The target is a KaiC-like domain-containing protein from Methanomicrobiales.

Target sequence: MGEYFTSEDLAEKRIFLVLSAATALRENNARIVMEMTAQGYGVIVITTSYPCAVLRSVYTKHGIDLDRISFIDTITTFALGSTPGHDPQCWYVNNPSNLTDIGIAVSELLKQHTDQKTCILIDSVSTMLIYLSSVNISKFIHFVSNKLRLMDIAGIFLAVEKGLDPLLMTQLTTFADSTIEMLDP

Starting binder sequence: SKEYLTEEDFELARKIFRKLVKKASKELKDKSDEEKLESFIEIRDFVMSLLEELVTKEELKEILKSV

Predicted complex (target, then binder):
């Protein structure tokens, strides 16, 4: 039984908004992934915060089973100006504002995981604001939420508690089945 | 206002981010991929901190001029 994601909640709910202090985002990403993988989930991590190489290092330090993890990395190609060599765990998207290609990557990876429990983690909705308007972020998150509900797949949206557009915060809360506060221990 | 952010705040932050990334790209041209990624993340985190601290529009405009 997980601290933040109980088996009862995972059976009955699909879309979770997780609120974090900004300074704890990386650690809370790892806590989420650790809880979900410990419960037998494969995790597709959409990252607008950190390259997959950074998150993979963090997960290794926490003893997370990397065989359960797939990444949609929206940062590395954008930061470097070219796509790195082949990495079977990483689906590279050319920049974090390319919502169409992120959506394609989500759809394709979900097809590959139909034979196991799967969840999507977006890390983070808050960092998307550096690249995209609140309106476009809201439309994308709404689209992903609806898709995941139809497919009976858990979605976890990580965001900062403070410094977010108030309208966007309201919309995220409305889209979610529950809101979880992962405050400092 | 200091209580919440508007789209103008985010547009100023995006401009600051783009200018800093462009400057860093020139300075780090000959550096490793790891150094480039680290610099990109540091710049992104700096810009995010301005938003999280609810730095005023006037302060964002001042920073934009100085970068």
């Amino acid at each position: 039984m997980g601290e933040y994601f109980t088996s009862e909640d995972l059976a009955e709910k699909r879309i979770f908004l997780v609120l974090s202090a900004a300074t704890a985002l990386r650690e809370n990403n790892a806590r989420i992934v650790m809880e979900m993988t410990a419960q037998g989930y494969g995790v597709i991590v959409i990252t607008t915060s950190y390259p997959c190489a950074v998150l993979r290092s963090v997960y290794t330090k926490h003893g997370i089973d990397l065989d359960r993890i797939s990444f949609i990395d929206t940062i590395t190609t954008f930061a470097l100006g070219s796509t790195p060599g082949h990495d079977p765990q990483c689906w590279y998207v050319n920049n974090p504002s390319n919502l169409t290609d992120i959506g394609i990557a989500v759809s394709e990876l979900l097809k590959q995981h139909t034979d196991q429990k799967t969840c999507i983690l977006i890390d983070s909705v808050s960092t998307m604001l550096i690249y995209l308007s609140s309106v476009n972020i809201s439309k994308f998150i709404h689209f992903v939420s609806n898709k995941l509900r139809l497919m009976d797949i858990a979605g976890i949206f990580l965001a900062v508690e403070k410094g977010l557009d108030p309208l966007l915060m309201t919309q995220l809360t409305t889209f979610a089945d529950s809101t979880i506060e992962m405050l400092d221990p | 206002s200091k209580e919440y952010l508007t789209e103008e705040d985010f547009e100023l932050a995006r401009k600051i981010f783009r200018k800093l990334v462009k400057k860093a790209s020139k300075e780090l041209k000959d550096k490793s991929d790891e150094e480039k990624l680290e610099s990109f993340i540091e710049i992104r985190d700096f810009v995010m901190s301005l938003l999280e601290e609810l730095v005023t529009k006037e302060e964002l405009k001042e920073i934009l001029k100085s970068v």

The effect of each mutation is inferred by computation, so structures and outcomes alike are predicted rather than measured.

## Variant 1

Is binding better after the binder mutations Arg14Tyr and Lys36Val, or not?

Prediction: It is worse, so the starting design stays.

In helix 1, Arg14 hydrogen-bonds to the backbone of target Leu129 and Leu132. Tyrosine lies against target Ile130 and Tyr131 but makes neither bond. In helix 2, Val36 touches target Leu80 just as lysine does. The lost bonds are the likelier cause, though neither mutation is tested alone.

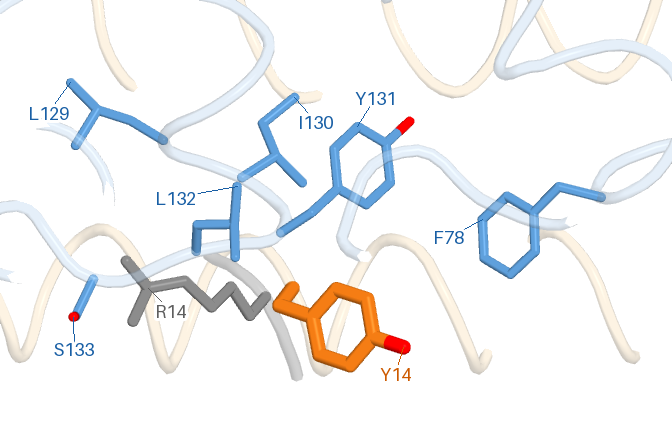
Arg14Tyr near target Leu129, Ile130 and Leu132, with the old side chain gray, the new one orange and target residues blue. Here and below, any dashes link polar atoms that lie close in one sampled model; some don't hold up in repeat predictions, and the text doesn't count them.

## Variant 2

Is Phe10Tyr tolerated without loss of affinity?

Prediction: Yes, and affinity even improves. This becomes the best design so far.

The helix 1 ring stays against target Leu129, leaves Leu164 and gains a hydrogen bond to the Asp165 backbone, presumably through its added hydroxyl. Binder Leu5 and Glu7 also gain bonds to the backbone of target Gly163 and Ser134, respectively, suggesting that this whole end settles more snugly.

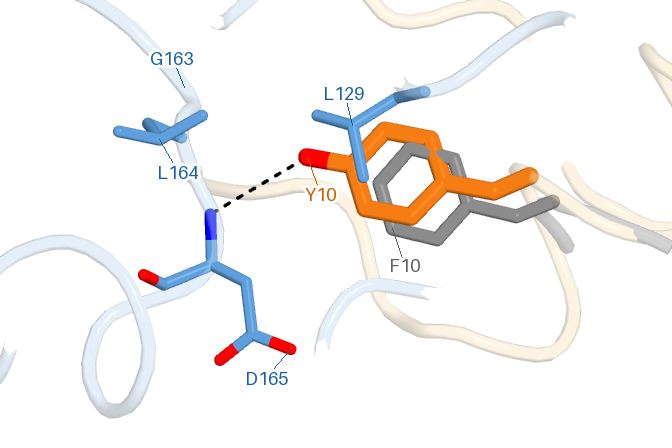
Phe10Tyr beside target Leu129, Leu164 and Asp165.

## Variant 3

Should we expect a variant with Glu7His and Phe17Leu to keep, gain or lose binding?

Prediction: It is likely to lose binding, and both mutations are dropped.

Both sit in helix 1. Glu7 touches target Ser133 and hydrogen-bonds to Ser134, whereas histidine finds no lasting partner. Binder Tyr10 also loses its bond to the target backbone. Leu17 preserves the contacts with target Ile130 and Tyr131, so suspicion falls mainly on position 7.

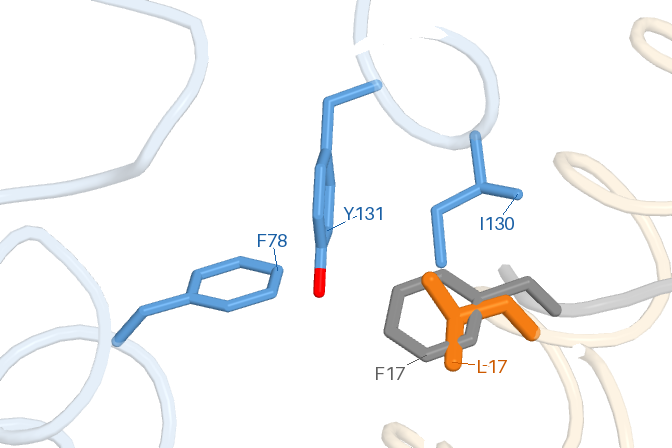
Phe17Leu beside target Phe78, Ile130 and Tyr131.

## Variant 4

Do Leu37Ile and Phe40Tyr make binding better, or not?

Prediction: They make it worse, and neither is kept.

In helix 2, residue 37 shifts from target Pro51 to Leu80. Tyr40 retains the ring's contacts with target Ile75, Phe78 and Ala79 and adds a hydrogen bond to Tyr131. Burying a hydroxyl in this greasy patch may cost more than the bond repays, but the pairing leaves the cause uncertain.

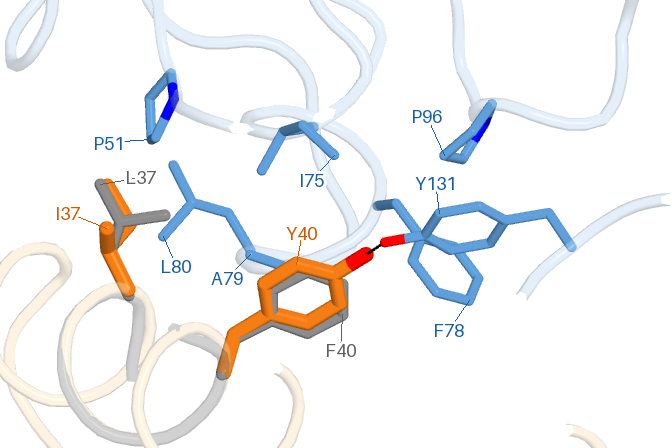
Phe40Tyr and Leu37Ile among target Pro51, Ile75, Phe78, Leu80 and Tyr131.

## Variant 5

Can the binder take Tyr4Ile without losing affinity?

Prediction: No, affinity is lost, so Tyr4 stays.

In the binder's opening loop, Tyr4 spans target Gly163 and Pro166, while isoleucine reaches only Pro166. Binder Leu5 and Glu7 lose their hydrogen bonds to the target, and gains elsewhere do not appear to compensate. The broad ring may help hold this segment in place.

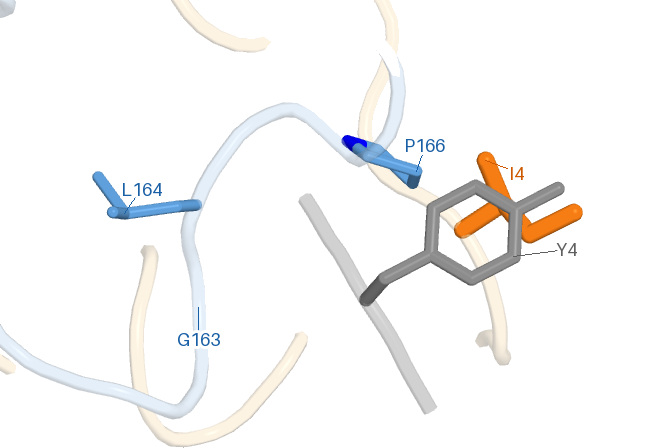
Tyr4Ile near target Gly163, Leu164 and Pro166.

## Variant 6

With Glu3Gly and Leu5Val, is binding expected to hold, rise or fall?

Prediction: It is likely to fall, and the pair is set aside.

In the same loop, Glu3 only grazes target Gly163, and glycine loses even that. Val5 still touches target Gly163 but lacks the backbone-to-backbone hydrogen bond that Leu5 makes there. Either glycine's flexibility or valine's branching near the backbone could alter the loop's shape.

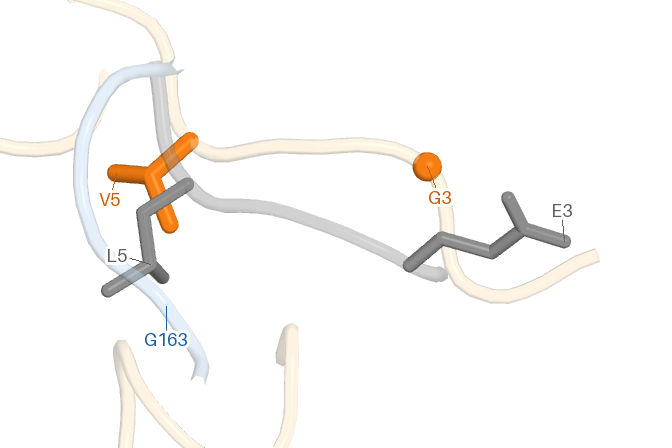
Leu5Val and Glu3Gly beside target Gly163.

## Variant 7

Is binding better after Glu7Tyr, or not?

Prediction: It is far worse, so Glu7 remains.

Tyrosine makes no stable contact, giving up glutamate's hold on target Ser133 and its hydrogen bonds to the Ser134 backbone and side chain. The bond from binder Leu5 to target Gly163 disappears too. As with histidine, a ring seems a poor substitute for a carboxylate that can accept several hydrogen bonds.

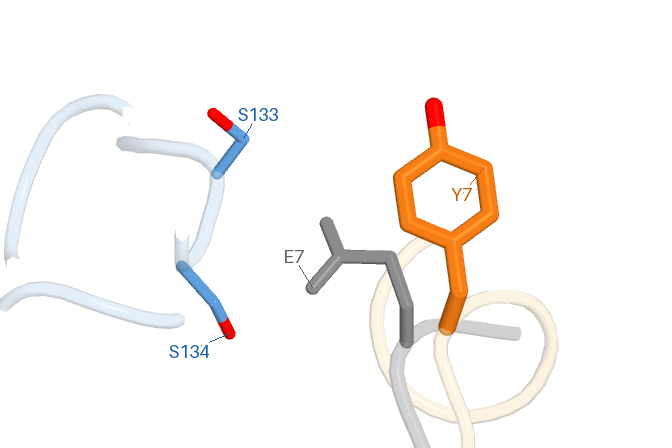
Glu7Tyr near target Ser133 and Ser134.

## Variant 8

Is Leu54Val tolerated with affinity intact?

Prediction: No, affinity drops, and leucine is retained.

From the loop after helix 2, Leu54 brushes target Lys162 and Gly163. The shorter valine has no consistent contact, and binder Tyr4 also slips off target Gly163. Leucine's reach may help, though such light contacts do not fully explain the loss.

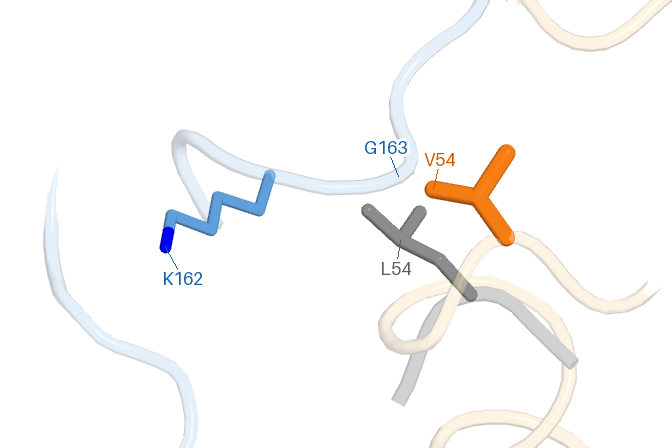
Leu54Val near target Lys162 and Gly163.

## Variant 9

Would you expect Arg44Lys to keep, gain or lose binding?

Prediction: It is likely to gain binding. Lys44 joins Tyr10 in the best design so far.

This helix 2 lysine preserves arginine's positive charge, its hydrogen bond to the target Ser49 backbone and its contact with Ile130. It also meets target Thr127, while binder Met48 reaches target Ser126. A slimmer tip may fit better, although similar contacts also appear in some unsuccessful variants.

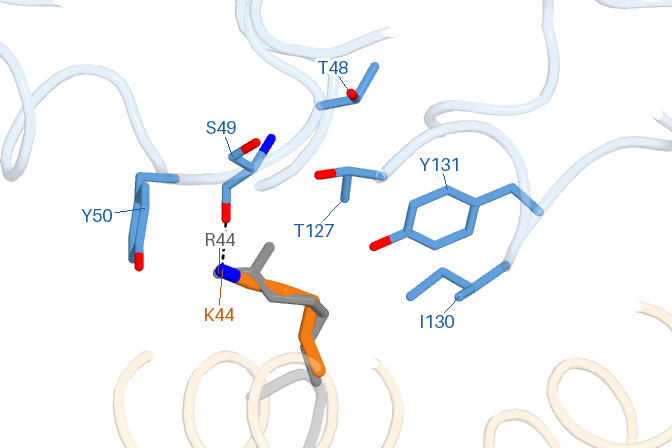
Arg44Lys among target Ser49, Thr127 and Ile130.

## Variant 10

Does Leu37Ile on its own improve binding, or not?

Prediction: Binding is about unchanged, and Leu37 stays.

Leucine now touches target Pro51, Thr76 and Leu80, while isoleucine meets only Leu80. Binder Phe17 picks up target Phe78, perhaps compensating. This points toward Phe40Tyr as the liability in variant 4, although residue 44 has changed since then.

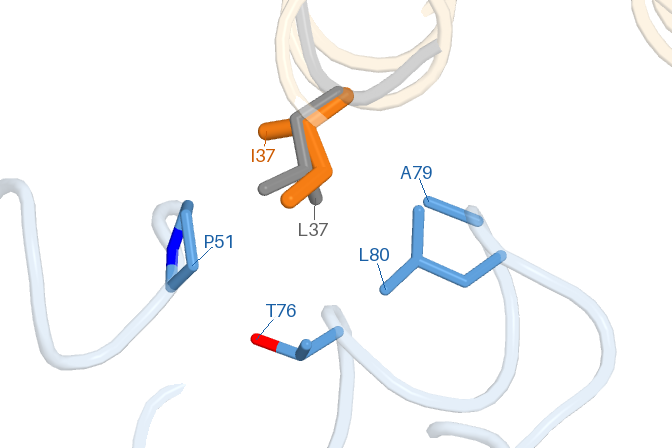
Leu37Ile beside target Pro51, Thr76 and Leu80.

## Variant 11

Is Glu52Ile accepted at no cost in affinity?

Prediction: Yes, with affinity about the same, but it is not carried forward.

Both side chains rest against target Ala22 from helix 2, so the negative charge seems dispensable. Elsewhere, binder Asp45 gains a hydrogen bond to target Tyr50 and binder Lys44 leaves target Ile130, with no evident net benefit.

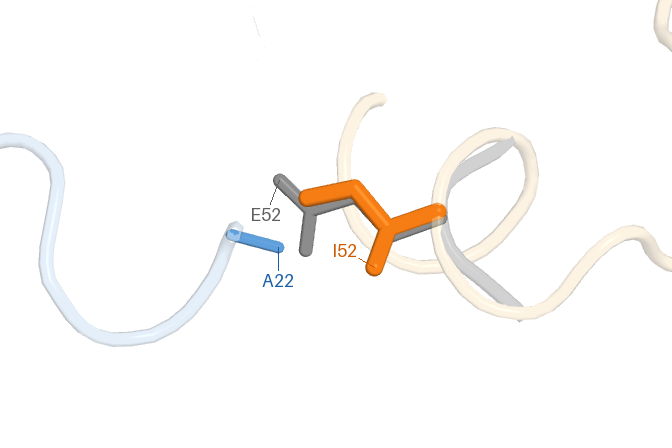
Glu52Ile beside target Ala22.

## Variant 12

Is binding expected to be kept, gained or lost with Tyr10Lys and Lys44Ser?

Prediction: Some binding is likely to be lost, so Tyr10 and Lys44 remain.

Lys10 forms a salt bridge with target Asp165 and a hydrogen bond to Ser134, but gives up Leu129 and the Asp165 backbone bond. The binder's opening loop also comes off target Gly163. The short Ser44 loses the bond to target Ser49 and only skims Thr127 and Ile130. Either mutation could be responsible, and a new salt bridge evidently does not guarantee a gain.

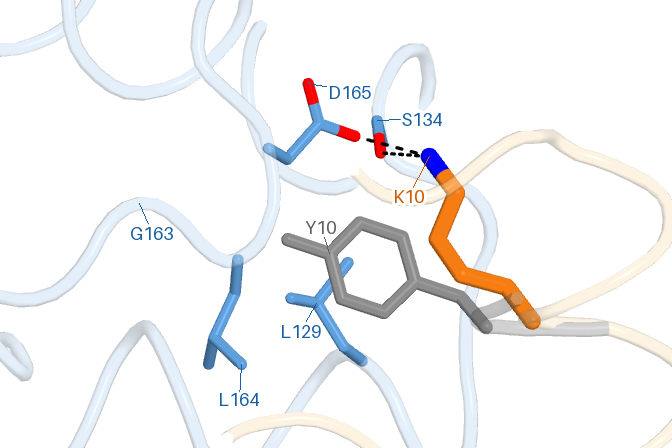
Tyr10Lys near target Leu129, Ser134 and Asp165.

## Variant 13

Is binding better after Val21Phe and Glu52Asn, or not?

Prediction: Better, yes. Both enter the best design so far.

In helix 1, Val21 has no regular contact, whereas phenylalanine reaches target Phe78 and Ala79. Binder Phe17 also meets target Phe78, and binder Val47 meets target Ile130. Asn52 simply keeps the contact with target Ala22. Wider hydrophobic coverage is a plausible explanation, but neither mutation is tested separately.

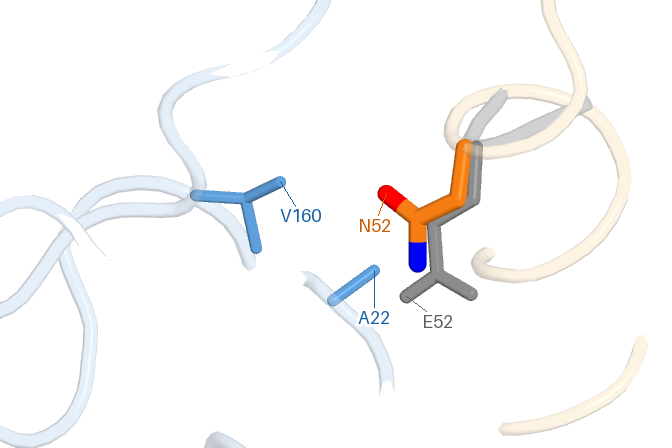
Glu52Asn near target Ala22 and Val160.

## Variant 14

Can Phe40Thr be made without sacrificing affinity?

Prediction: Yes, affinity is roughly unchanged. With no gain, Phe40 stays.

Threonine keeps target Ile75 and Ala79 but loses Phe78 and Tyr131. Binder Phe17 and Phe21 cover those residues between them in the best design so far, which may make a large ring at position 40 unnecessary.

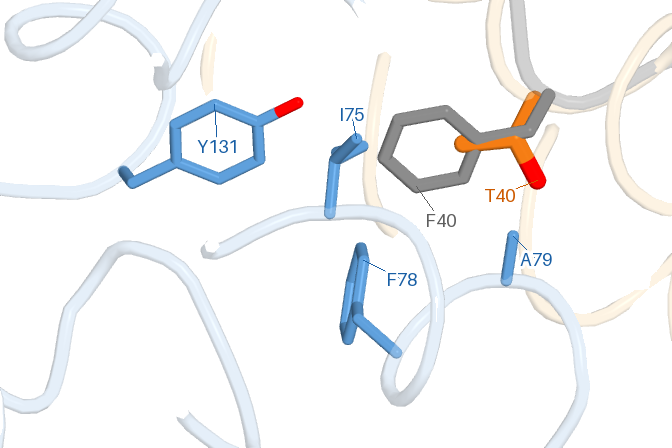
Phe40Thr among target Ile75, Phe78, Ala79 and Tyr131.

## Variant 15

Should a variant with Met48Gln and Leu54Lys keep, gain or lose binding?

Prediction: It is likely to lose binding, and neither mutation is adopted.

In helix 2, Met48 lies across target Ser126, Thr127 and Ile130, while the more polar glutamine keeps only Ile130. Lys54 settles against target Gly163, and binder Tyr10 loses its packing against target Asp165. Reduced nonpolar coverage at position 48 may matter, but so may replacing Leu54, which is unfavorable in variant 8.

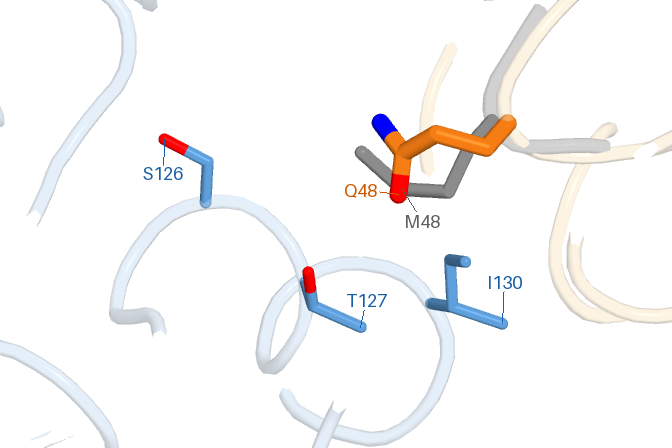
Met48Gln beside target Ser126, Thr127 and Ile130.

## What the predictions favor

The overall best is variant 13, which carries Phe10Tyr, Val21Phe, Arg44Lys and Glu52Asn. It is predicted to bind far better than the starting design, and its interface is modelled with confidence.

Final binder sequence: SKEYLTEEDYELARKIFRKLFKKASKELKDKSDEEKLESFIEIKDFVMSLLNELVTKEELKEILKSV

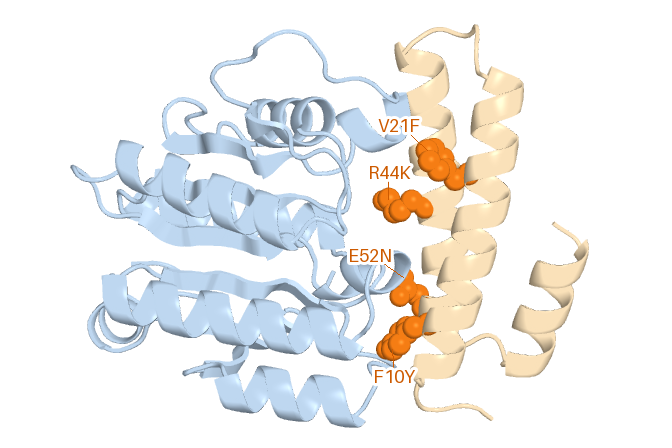
The final complex, with the target pale blue, the binder pale orange and side chains that differ from the start as orange spheres.

The predictions favor a binder that hydrogen-bonds to the target's backbone. Glutamate suits binder position 7, facing target Ser134, and tyrosine suits position 10, facing target Asp165. Lysine is preferred at 44, facing target Ser49. Arg14, which bonds to target Leu129 and Leu132, also looks worth keeping, though the evidence comes from a paired change.

Around these bonds, they favor aromatic and nonpolar coverage. Binder Tyr4 and Leu5 hold the target loop at Gly163, with binder Leu54 nearby. Binder Phe17 and Phe21 cover the patch around target Phe78, and binder Met48 spans target Ser126, Thr127 and Ile130. Of these binder positions, only 4 and 54 are tested alone. There is more freedom at 37 and 52, which accept isoleucine, and at 40, which accepts threonine with Phe21 present.

Above all, the predictions argue against a ring at binder position 7. They also disfavor smaller branched residues at 4 and 54, and mutations that trade away bonds to the target's backbone, even when new contacts form in exchange.